User: The target is a PepSY domain-containing protein from Alphaproteobacteria, and the binder is a nanobody. Residues are numbered sequentially along each chain shown.
Target sequence: MTRTILTAAVFTLGATAALARPPENALPLSEILAAIEAEPNFGYFDEIDWDNDDGGHWDIEYYLTDGTEVNIEVDPVTGERR
Starting nanobody sequence: EVQLVESGGGVVQPGGSLRLSCAASGSIFRIYEMAWYRQAPGKQRELVALIGDGGRIFSADSVKGRFTISRVNAKDTVYLQMNSLRPEDTALYYCYMFLESGGSYRAYWGQGTLVTVSS

Predicted complex (target, then binder):
């Protein structure tokens, strides 16, 4: 009895993969990037990660034209910075 | 593992033309942005032109009407057609791509290709 349940639970851990991704009602990442690119002295993006903390958000690392590193958290649904 | 290889730089007279190309290799899921940056001696690296995966194009004011960016997604390749070249266009030109590979979203840079405009 319990061995069958444990086996099924192991094979259904695909929910972990769903938690590693933004929700279905999130903005396309390209729209979030375009909004940041509109900033004065924007240089380039370097790295983006999905972070499950605090209800989930994008961690975006980018650089200004003078080489200043900027790190922000962006709400995936609204596109707003935290 | 992902690598960008630029080509097409060289020496050209003012008013001349060059076409830069840059191809990405490696295991790539999606390229969100392709771009060309340049850096002249003693200056900061600057964006020349960018093309997004939806076709959005941005070009610096200093090159509008003279430079045209394009991409061929089936080849993971970006091009820069540079016309009416001026001495102030002399710089090391870098290919840039922001792309997803192996679940990561990261920038990749080429080694740079030198463009020299002089008489």
The structures are computed, and so are the changes in binding: a model predicts them, and nobody has observed them. The first design makes two mutations in the CDR3 loop, Tyr96Phe + Tyr105Phe. How does it compare with the starting nanobody, our first reference?

Expert: Predicted binding is weaker, so the starting nanobody remains the reference. There, the side chain of Tyr96 lies against target Tyr44 and hydrogen-bonds to the backbone of target Phe45. Tyr105 covers target Leu29, Ile48 and Trp58, while its own backbone pairs with that of Ile48. For the double mutant, the model finds no placement it trusts. Phe keeps the aromatic ring but loses the hydroxyl, so the lost hydrogen bond at 96 may matter. The pair doesn't show which mutation is responsible.

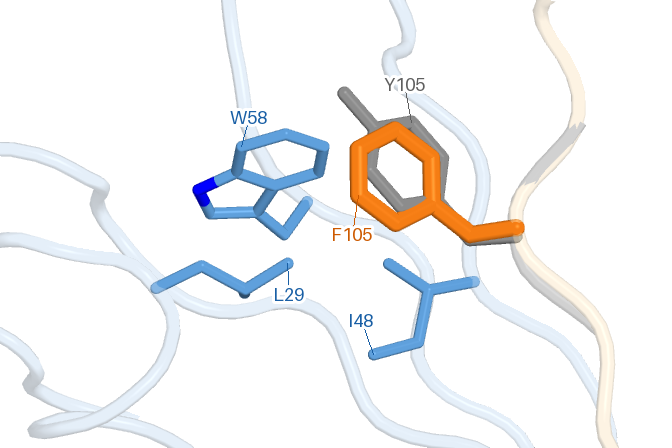
Close-up of Tyr105Phe laid onto the earlier design's pose, with the old side chain in gray, the new one in orange, and target residues Leu29, Ile48 and Trp58 in blue. Here and below, any dashes link polar atoms that lie close in one sampled model; the text goes by what most predictions agree on, which may be fewer bonds.

User: Next come Asp53Leu in CDR2 + Tyr96Ile in CDR3. What happens when both go into the starting nanobody?

Expert: This design ranks lower than the reference by prediction, and neither mutation is kept. Asp53 has little to lose, since it only grazes target Ser30. Tyr96 has more: its contact with target Tyr44 and its hydrogen bond to the backbone of Phe45. The model offers no reliable pose for the new pair. Ile is greasy but has neither a ring nor a polar group, so it probably can't replace Tyr96, although Asp53Leu could also contribute.

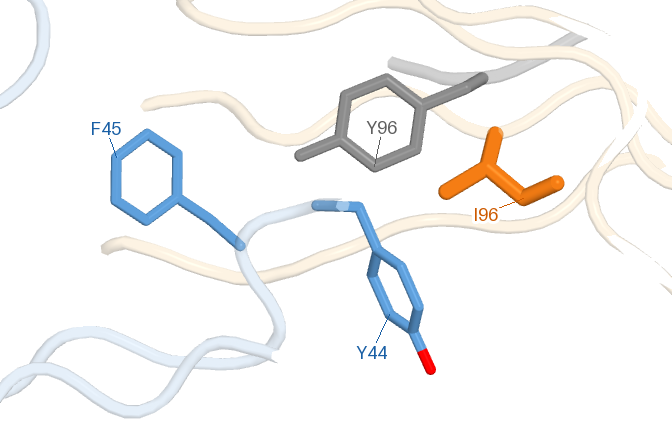
Close-up of Tyr96Ile with target residues Tyr44 and Phe45.

User: Now Glu33Arg in CDR1 + Phe98Leu in CDR3, again in the starting nanobody. One swaps a negative charge for a positive one, and the other trades an aromatic side chain for a smaller aliphatic one. Where does that leave binding?

Expert: By the score this design is superior, and it becomes the reference with both mutations. Glu33 sits near target Glu37, an unfavorable pairing of like charges, and also touches Phe45. Arg33 forms a salt bridge with Glu37 instead. Phe98 reaches target Leu33, Phe45, Glu47 and Ile48, whereas Leu98 keeps only Phe45. The charge reversal offers a plausible reason for the predicted gain, but the mutations came together, so neither can be credited alone.

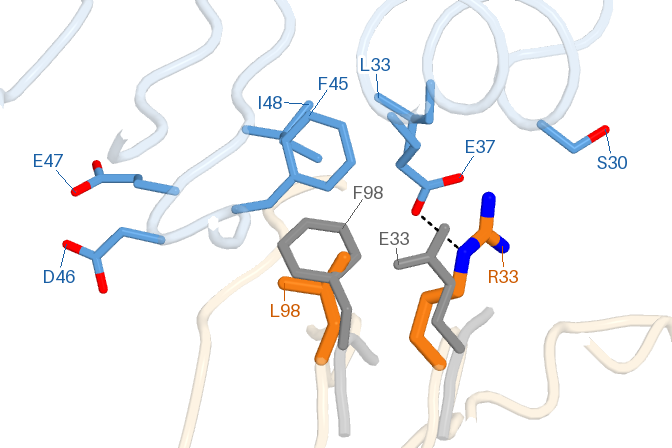
Close-up of Phe98Leu and Glu33Arg with target residues including Leu33, Glu37, Phe45, Glu47 and Ile48.

User: With Arg33 and Leu98 in the reference, consider three mutations at once: Arg33His in CDR1, and Tyr96Phe + Arg106Tyr in CDR3. How does the triple mutant do?

Expert: Predicted binding is much weaker, and the reference stands. In it, Arg33 pairs with target Glu37, Tyr96 holds the Phe45 backbone, and Arg106 forms salt bridges with target Glu47 and Asp49. No pose of the triple mutant is dependable. Replacing Arg106 with Tyr removes a positive charge facing two acids, which likely hurts, but the other two changes may share the blame.

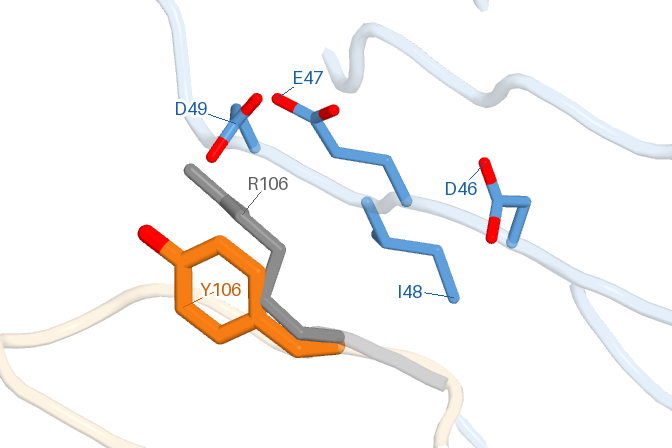
Close-up of Arg106Tyr laid onto the earlier design's pose, with target residues Asp46, Glu47, Ile48 and Asp49.

User: A single mutation next: Leu98Thr in CDR3. Is a side chain of moderate size but more polar character acceptable there?

Expert: The prediction says no, by a wide margin: the design ranks far lower, and Leu98 stays. Leu98 rests against target Phe45, a hydrophobic contact. With Thr98 the model can't place the complex with confidence. Since nothing else changed, the loss belongs to this mutation, and Thr's polarity is the likely reason.

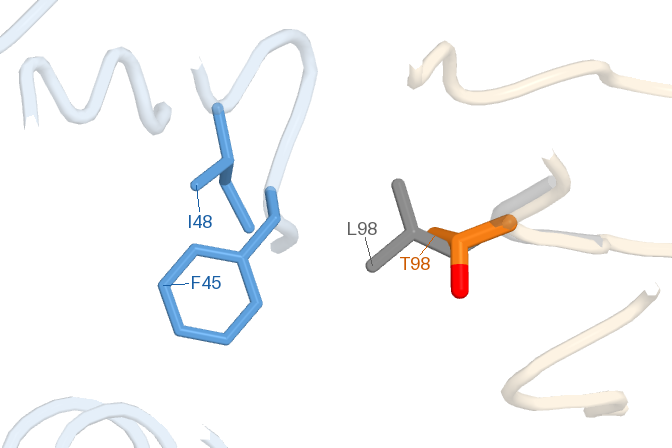
Close-up of Leu98Thr laid onto the earlier design's pose, with target residues Phe45 and Ile48.

User: What about Ala107Gln, also alone and also in CDR3? It puts a long polar side chain where there was a very small one.

Expert: It is far inferior by the score, so the reference keeps Ala107. That residue lies against target Asp46, and the two backbones hydrogen-bond to each other. Once Gln is there, the predicted pose is no longer trustworthy. Gln's extra bulk probably doesn't fit so close to the target strand, and this single mutation isolates the effect.

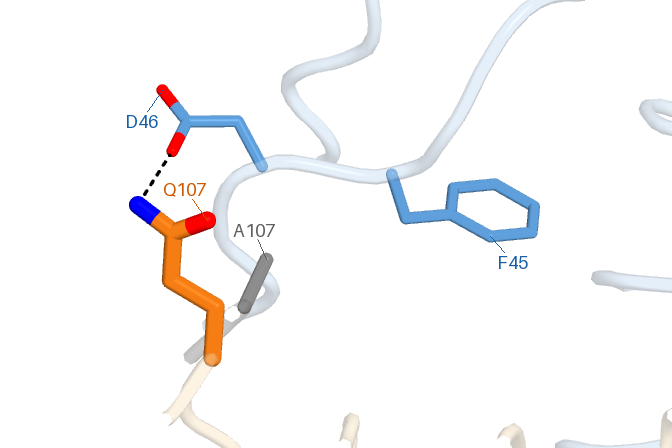
Close-up of Ala107Gln with target residues Phe45 and Asp46.

User: Then Leu98Val + Ser104Leu, both in CDR3. Val is hydrophobic like Leu, only shorter, while Leu104 replaces a small polar residue. Does the pair hold up?

Expert: Not by prediction: binding comes out much weaker, and both mutations are dropped. Leu98 touches target Phe45, and Ser104 hydrogen-bonds to target Asp49. The altered complex has no pose worth relying on. Leu104 can't make a side-chain hydrogen bond to Asp49, which is one possible cause; the shorter Val98 is another. The design doesn't separate them.

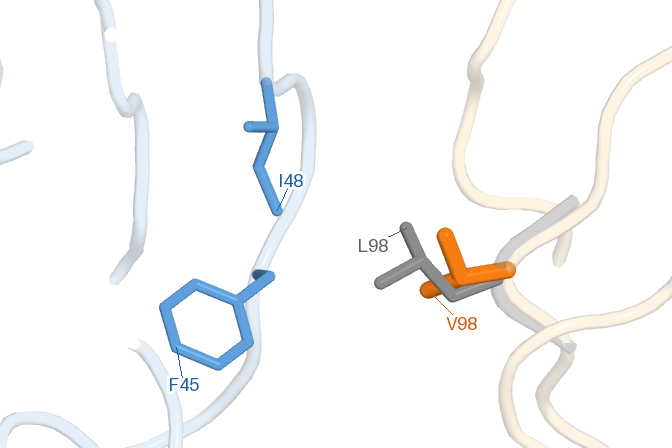
Close-up of Leu98Val laid onto the earlier design's pose, with target residues Phe45 and Ile48.

User: Suppose two neighbors in CDR3 both become Gln: Tyr105Gln + Arg106Gln. The new side chains are polar and uncharged. What is the verdict?

Expert: The design ranks far below the reference in the prediction, so Tyr105 and Arg106 remain. Tyr105 covers target Leu29, Ile48 and Trp58, and Arg106 has salt bridges with Glu47 and Asp49. With two Gln residues, the model loses its confident pose. Gln has neither Tyr's ring nor Arg's charge, so both losses could count, in unknown shares.

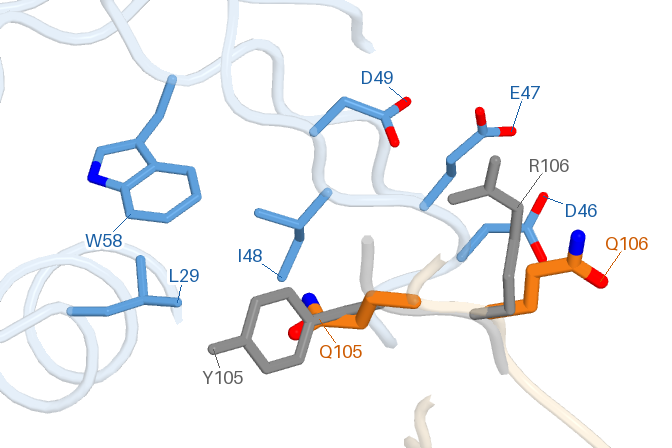
Close-up of Tyr105Gln and Arg106Gln laid onto the earlier design's pose, with target residues including Leu29, Glu47, Ile48, Asp49 and Trp58.

User: And if position 105 stays aromatic but gets larger? The design is Tyr105Trp + Ala107Ser, still in CDR3.

Expert: Predicted binding is again much weaker, and the reference is unchanged. Tyr105 sits on target Leu29, Ile48 and Trp58, while Ala107 is tight against Asp46. Neither replacement appears in a pose the model trusts. Trp's larger ring system may be too big for the space Tyr105 fills, but Ser107 is also slightly larger than Ala and could contribute.

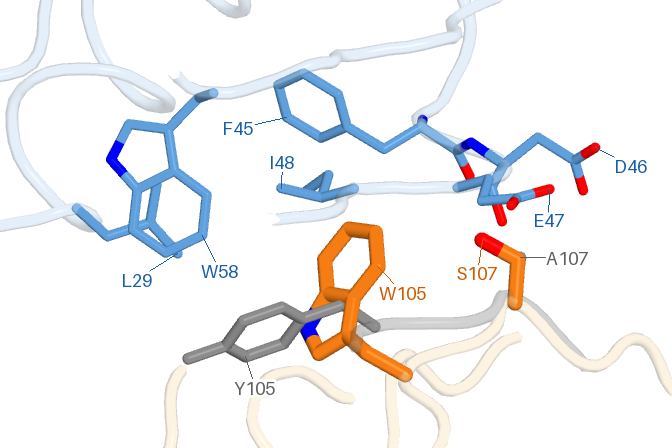
Close-up of Tyr105Trp and Ala107Ser laid onto the earlier design's pose, with target residues including Leu29, Asp46, Ile48 and Trp58.

User: Gly102Ser is a small change on its own, further along CDR3. Does it matter?

Expert: It ranks higher than the reference by prediction, so Ser102 is carried forward. The contacts don't explain why. Gly102 has no lasting contact with the target, and Ser102 only brushes target Ala20. The gain is best noted without a cause.

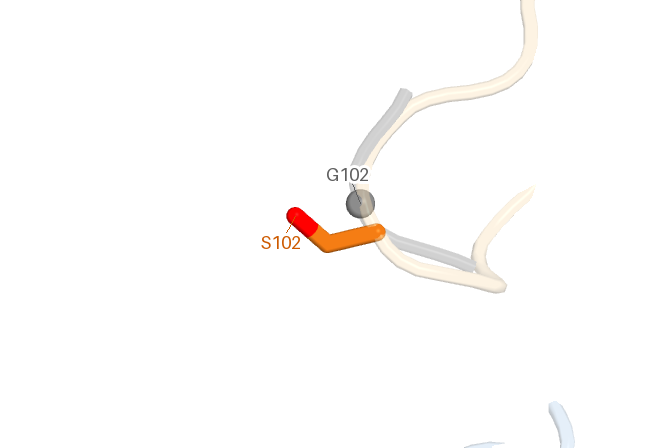
Close-up of Gly102Ser, with no target residue close enough to be drawn.

User: With Ser102 in place, the next design is Gly103Val + Tyr105Phe in CDR3. It adds a hydrophobic side chain at 103 and removes the hydroxyl at 105. Which way does it go?

Expert: Neither way: predicted binding is about the same, and the reference keeps Gly103 and Tyr105. Gly103 only skims the target, whereas Val103 lies against target Trp50 and pairs with it backbone to backbone. Phe105 keeps every listed contact of Tyr105, with Leu29, Ile48 and Trp58. That suggests the ring matters more than the hydroxyl at 105, though a gain at one position could be masking a loss at the other.

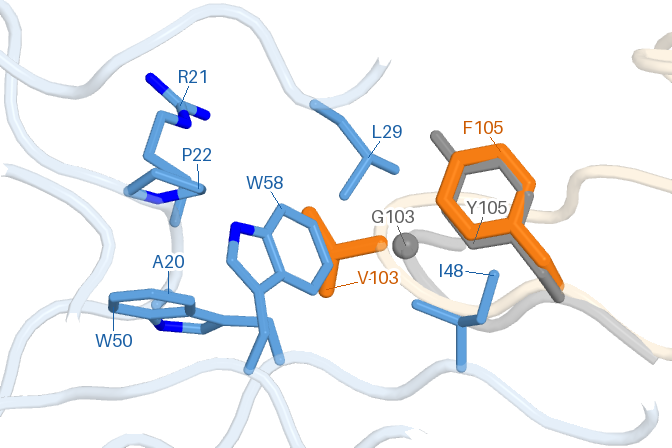
Close-up of Tyr105Phe and Gly103Val with target residues including Leu29, Ile48, Trp50 and Trp58.

User: Now Ser104Asn + Arg106Met in CDR3. Asn keeps a polar group, and Met keeps length but not charge. How do they fare together?

Expert: They are far inferior by the score, and neither enters the reference. Ser104 hydrogen-bonds to target Asp49, and Arg106 forms a salt bridge with Asp49 while lying against Glu47. The model can't settle the mutant's pose. Met can't replace Arg's positive charge beside these acids, a likely part of the predicted loss, but Asn104 may add to it.

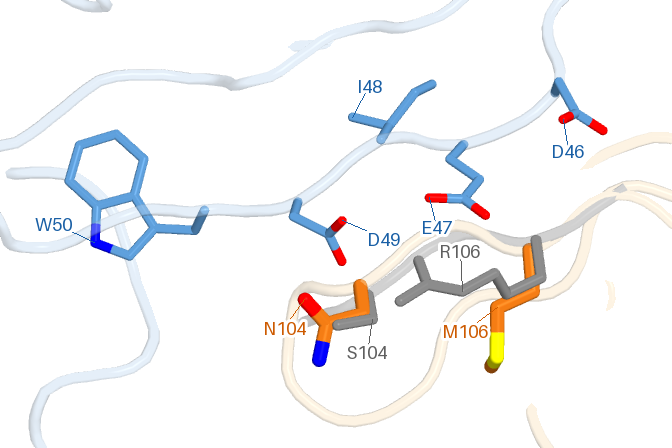
Close-up of Arg106Met and Ser104Asn laid onto the earlier design's pose, with target residues including Glu47, Asp49 and Trp50.

User: Three mutations follow: Arg33Glu in CDR1, and Ser102Gly + Gly103Phe in CDR3. The first two restore the starting residues, so the reference's Arg33 and Ser102 would both go. Is that a step back?

Expert: No, predicted binding is stronger, and the new reference has Glu33, Gly102 and Phe103. The salt bridge between Arg33 and target Glu37 is gone, leaving like charges close together, and Ser102's faint touch disappears. Phe103, however, covers target Arg21, Pro22, Trp50 and Trp58, and pairs with the Trp50 backbone. This new hydrophobic contact probably outweighs the lost salt bridge, though the three changes weren't tested apart.

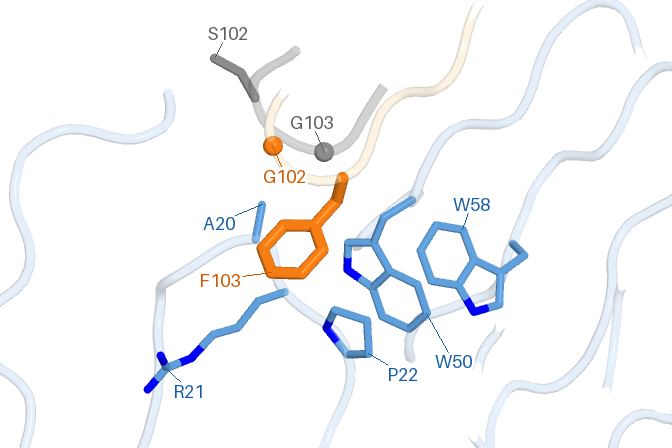
Close-up of Gly103Phe and Ser102Gly with target residues Ala20, Arg21, Pro22, Trp50 and Trp58.

User: Back to position 105, this time alone: Tyr105Asn. Can a small polar side chain serve there?

Expert: The prediction is strongly against it. The design ranks far lower, and Tyr105 stays. Asn has no ring to cover target Leu29, Ile48 and Trp58, and no confident pose emerges. As a single mutation, it ties the large predicted loss to position 105, most likely through the missing hydrophobic surface.

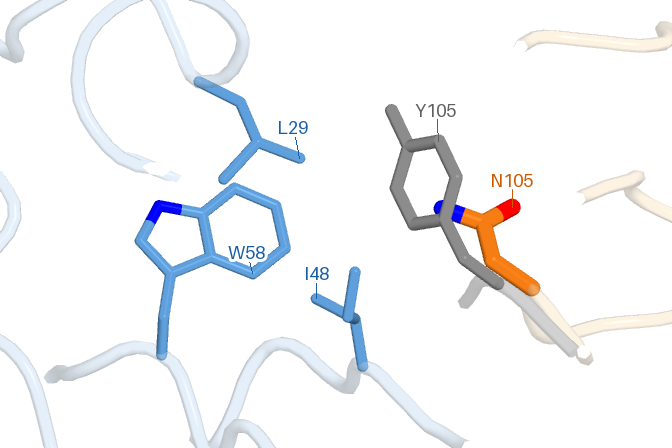
Close-up of Tyr105Asn laid onto the earlier design's pose, with target residues Leu29, Ile48 and Trp58.

User: What of Leu50Glu in CDR2 + Ser104Gly in CDR3? One brings in a negative charge, and the other removes a side chain.

Expert: Predicted binding is much weaker, so Leu50 and Ser104 are retained. Leu50 makes only slight contact with target Glu37, and Ser104 hydrogen-bonds to Asp49. The model has no firm pose for the double mutant. Glu50 would add a negative charge near Glu37, which may be unfavorable, while Gly104 has no side chain to reach Asp49. Their shares can't be told apart.

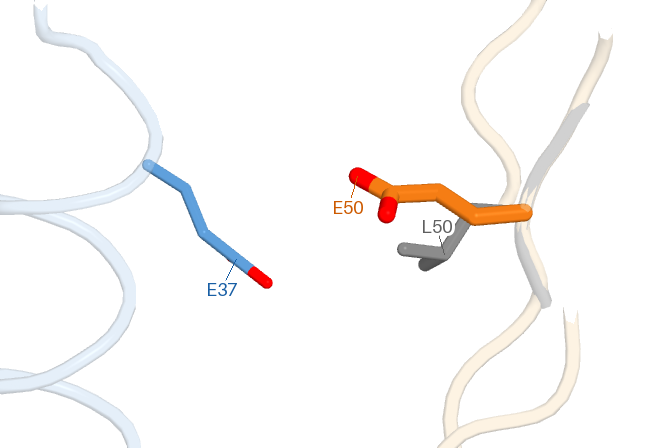
Close-up of Leu50Glu laid onto the earlier design's pose, with target residue Glu37.

User: The next pair is Phe103Leu + Ser104Arg in CDR3. It swaps an aromatic side chain for an aliphatic one and a small polar side chain for a long positive one. What does the model say?

Expert: This design is superior to the reference by the score, and both mutations are kept. Leu103 holds all of Phe103's listed contacts: Arg21, Pro22, Trp50 and Trp58, plus the backbone pairing with Trp50. Arg104 gives up Ser104's hydrogen bond and only lightly touches target Ile48 and Asp49, while Arg106 loses its salt bridge with Glu47. These contacts don't account for the gain. Arg104's positive charge near an acidic stretch may help, but that remains a guess.

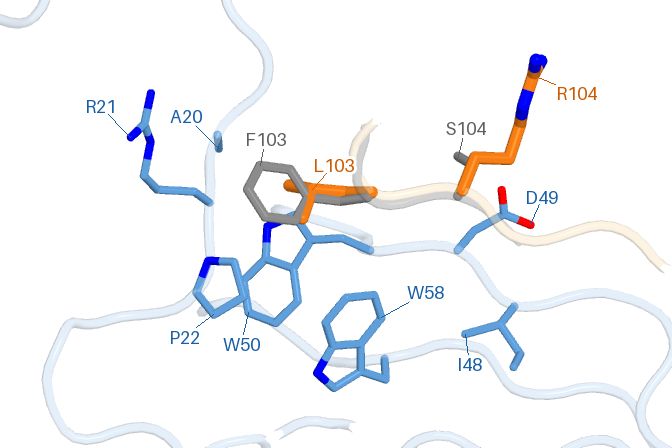
Close-up of Phe103Leu and Ser104Arg with target residues including Arg21, Pro22, Asp49, Trp50 and Trp58.

User: Which design is the overall best, and how does it differ from the start?

Expert: It is this last one, which ranks far higher than the starting nanobody by prediction. Its net changes are Phe98Leu + Gly103Leu + Ser104Arg, since positions 33 and 102 are back to their original residues.
Final nanobody sequence: EVQLVESGGGVVQPGGSLRLSCAASGSIFRIYEMAWYRQAPGKQRELVALIGDGGRIFSADSVKGRFTISRVNAKDTVYLQMNSLRPEDTALYYCYMLLESGLRYRAYWGQGTLVTVSS

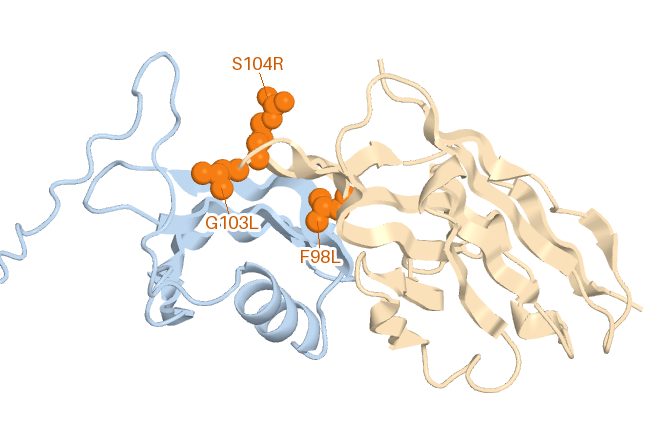
The whole final complex, with the target in pale blue, the nanobody in pale orange, and the side chains that differ from the start as orange spheres.

User: What, then, does this target want from a binder?

Expert: The predictions favor a CDR3 that lies along the target strand from Gly43 to Trp50 and mixes hydrophobic contact with positive charge.

Position 105 needs an aromatic ring over Leu29, Ile48 and Trp58. Tyr serves, and Phe seems to; Asn fails alone, while Gln and Trp fail in pairs. Position 98 favors Leu against Phe45. Thr is clearly unfavorable, and Val is doubtful. Position 103 rewards a hydrophobic side chain near Pro22, Trp50 and Trp58, with Leu and Phe both appearing in improved designs.

Position 107 should stay small: Gln is costly alone, and even Ser is suspect. Tyr96 looks worth keeping for its contact with Tyr44 and its hydrogen bond to the Phe45 backbone, although its replacements were never tested alone. Arg106 likewise suits acidic Glu47 and Asp49, and every design that removes its charge does far worse, always with other changes present.

At 104, Arg is compatible with the best prediction, so Ser's hydrogen bond to Asp49 isn't essential. Near Glu37, Arg56 supplies a salt bridge in the final design. Positive charge at 33 is optional, since Glu33 is tolerated, but adding another acid at 50 is a risk. Above all, avoid polar replacements at 98 and 105 and bulk at 107.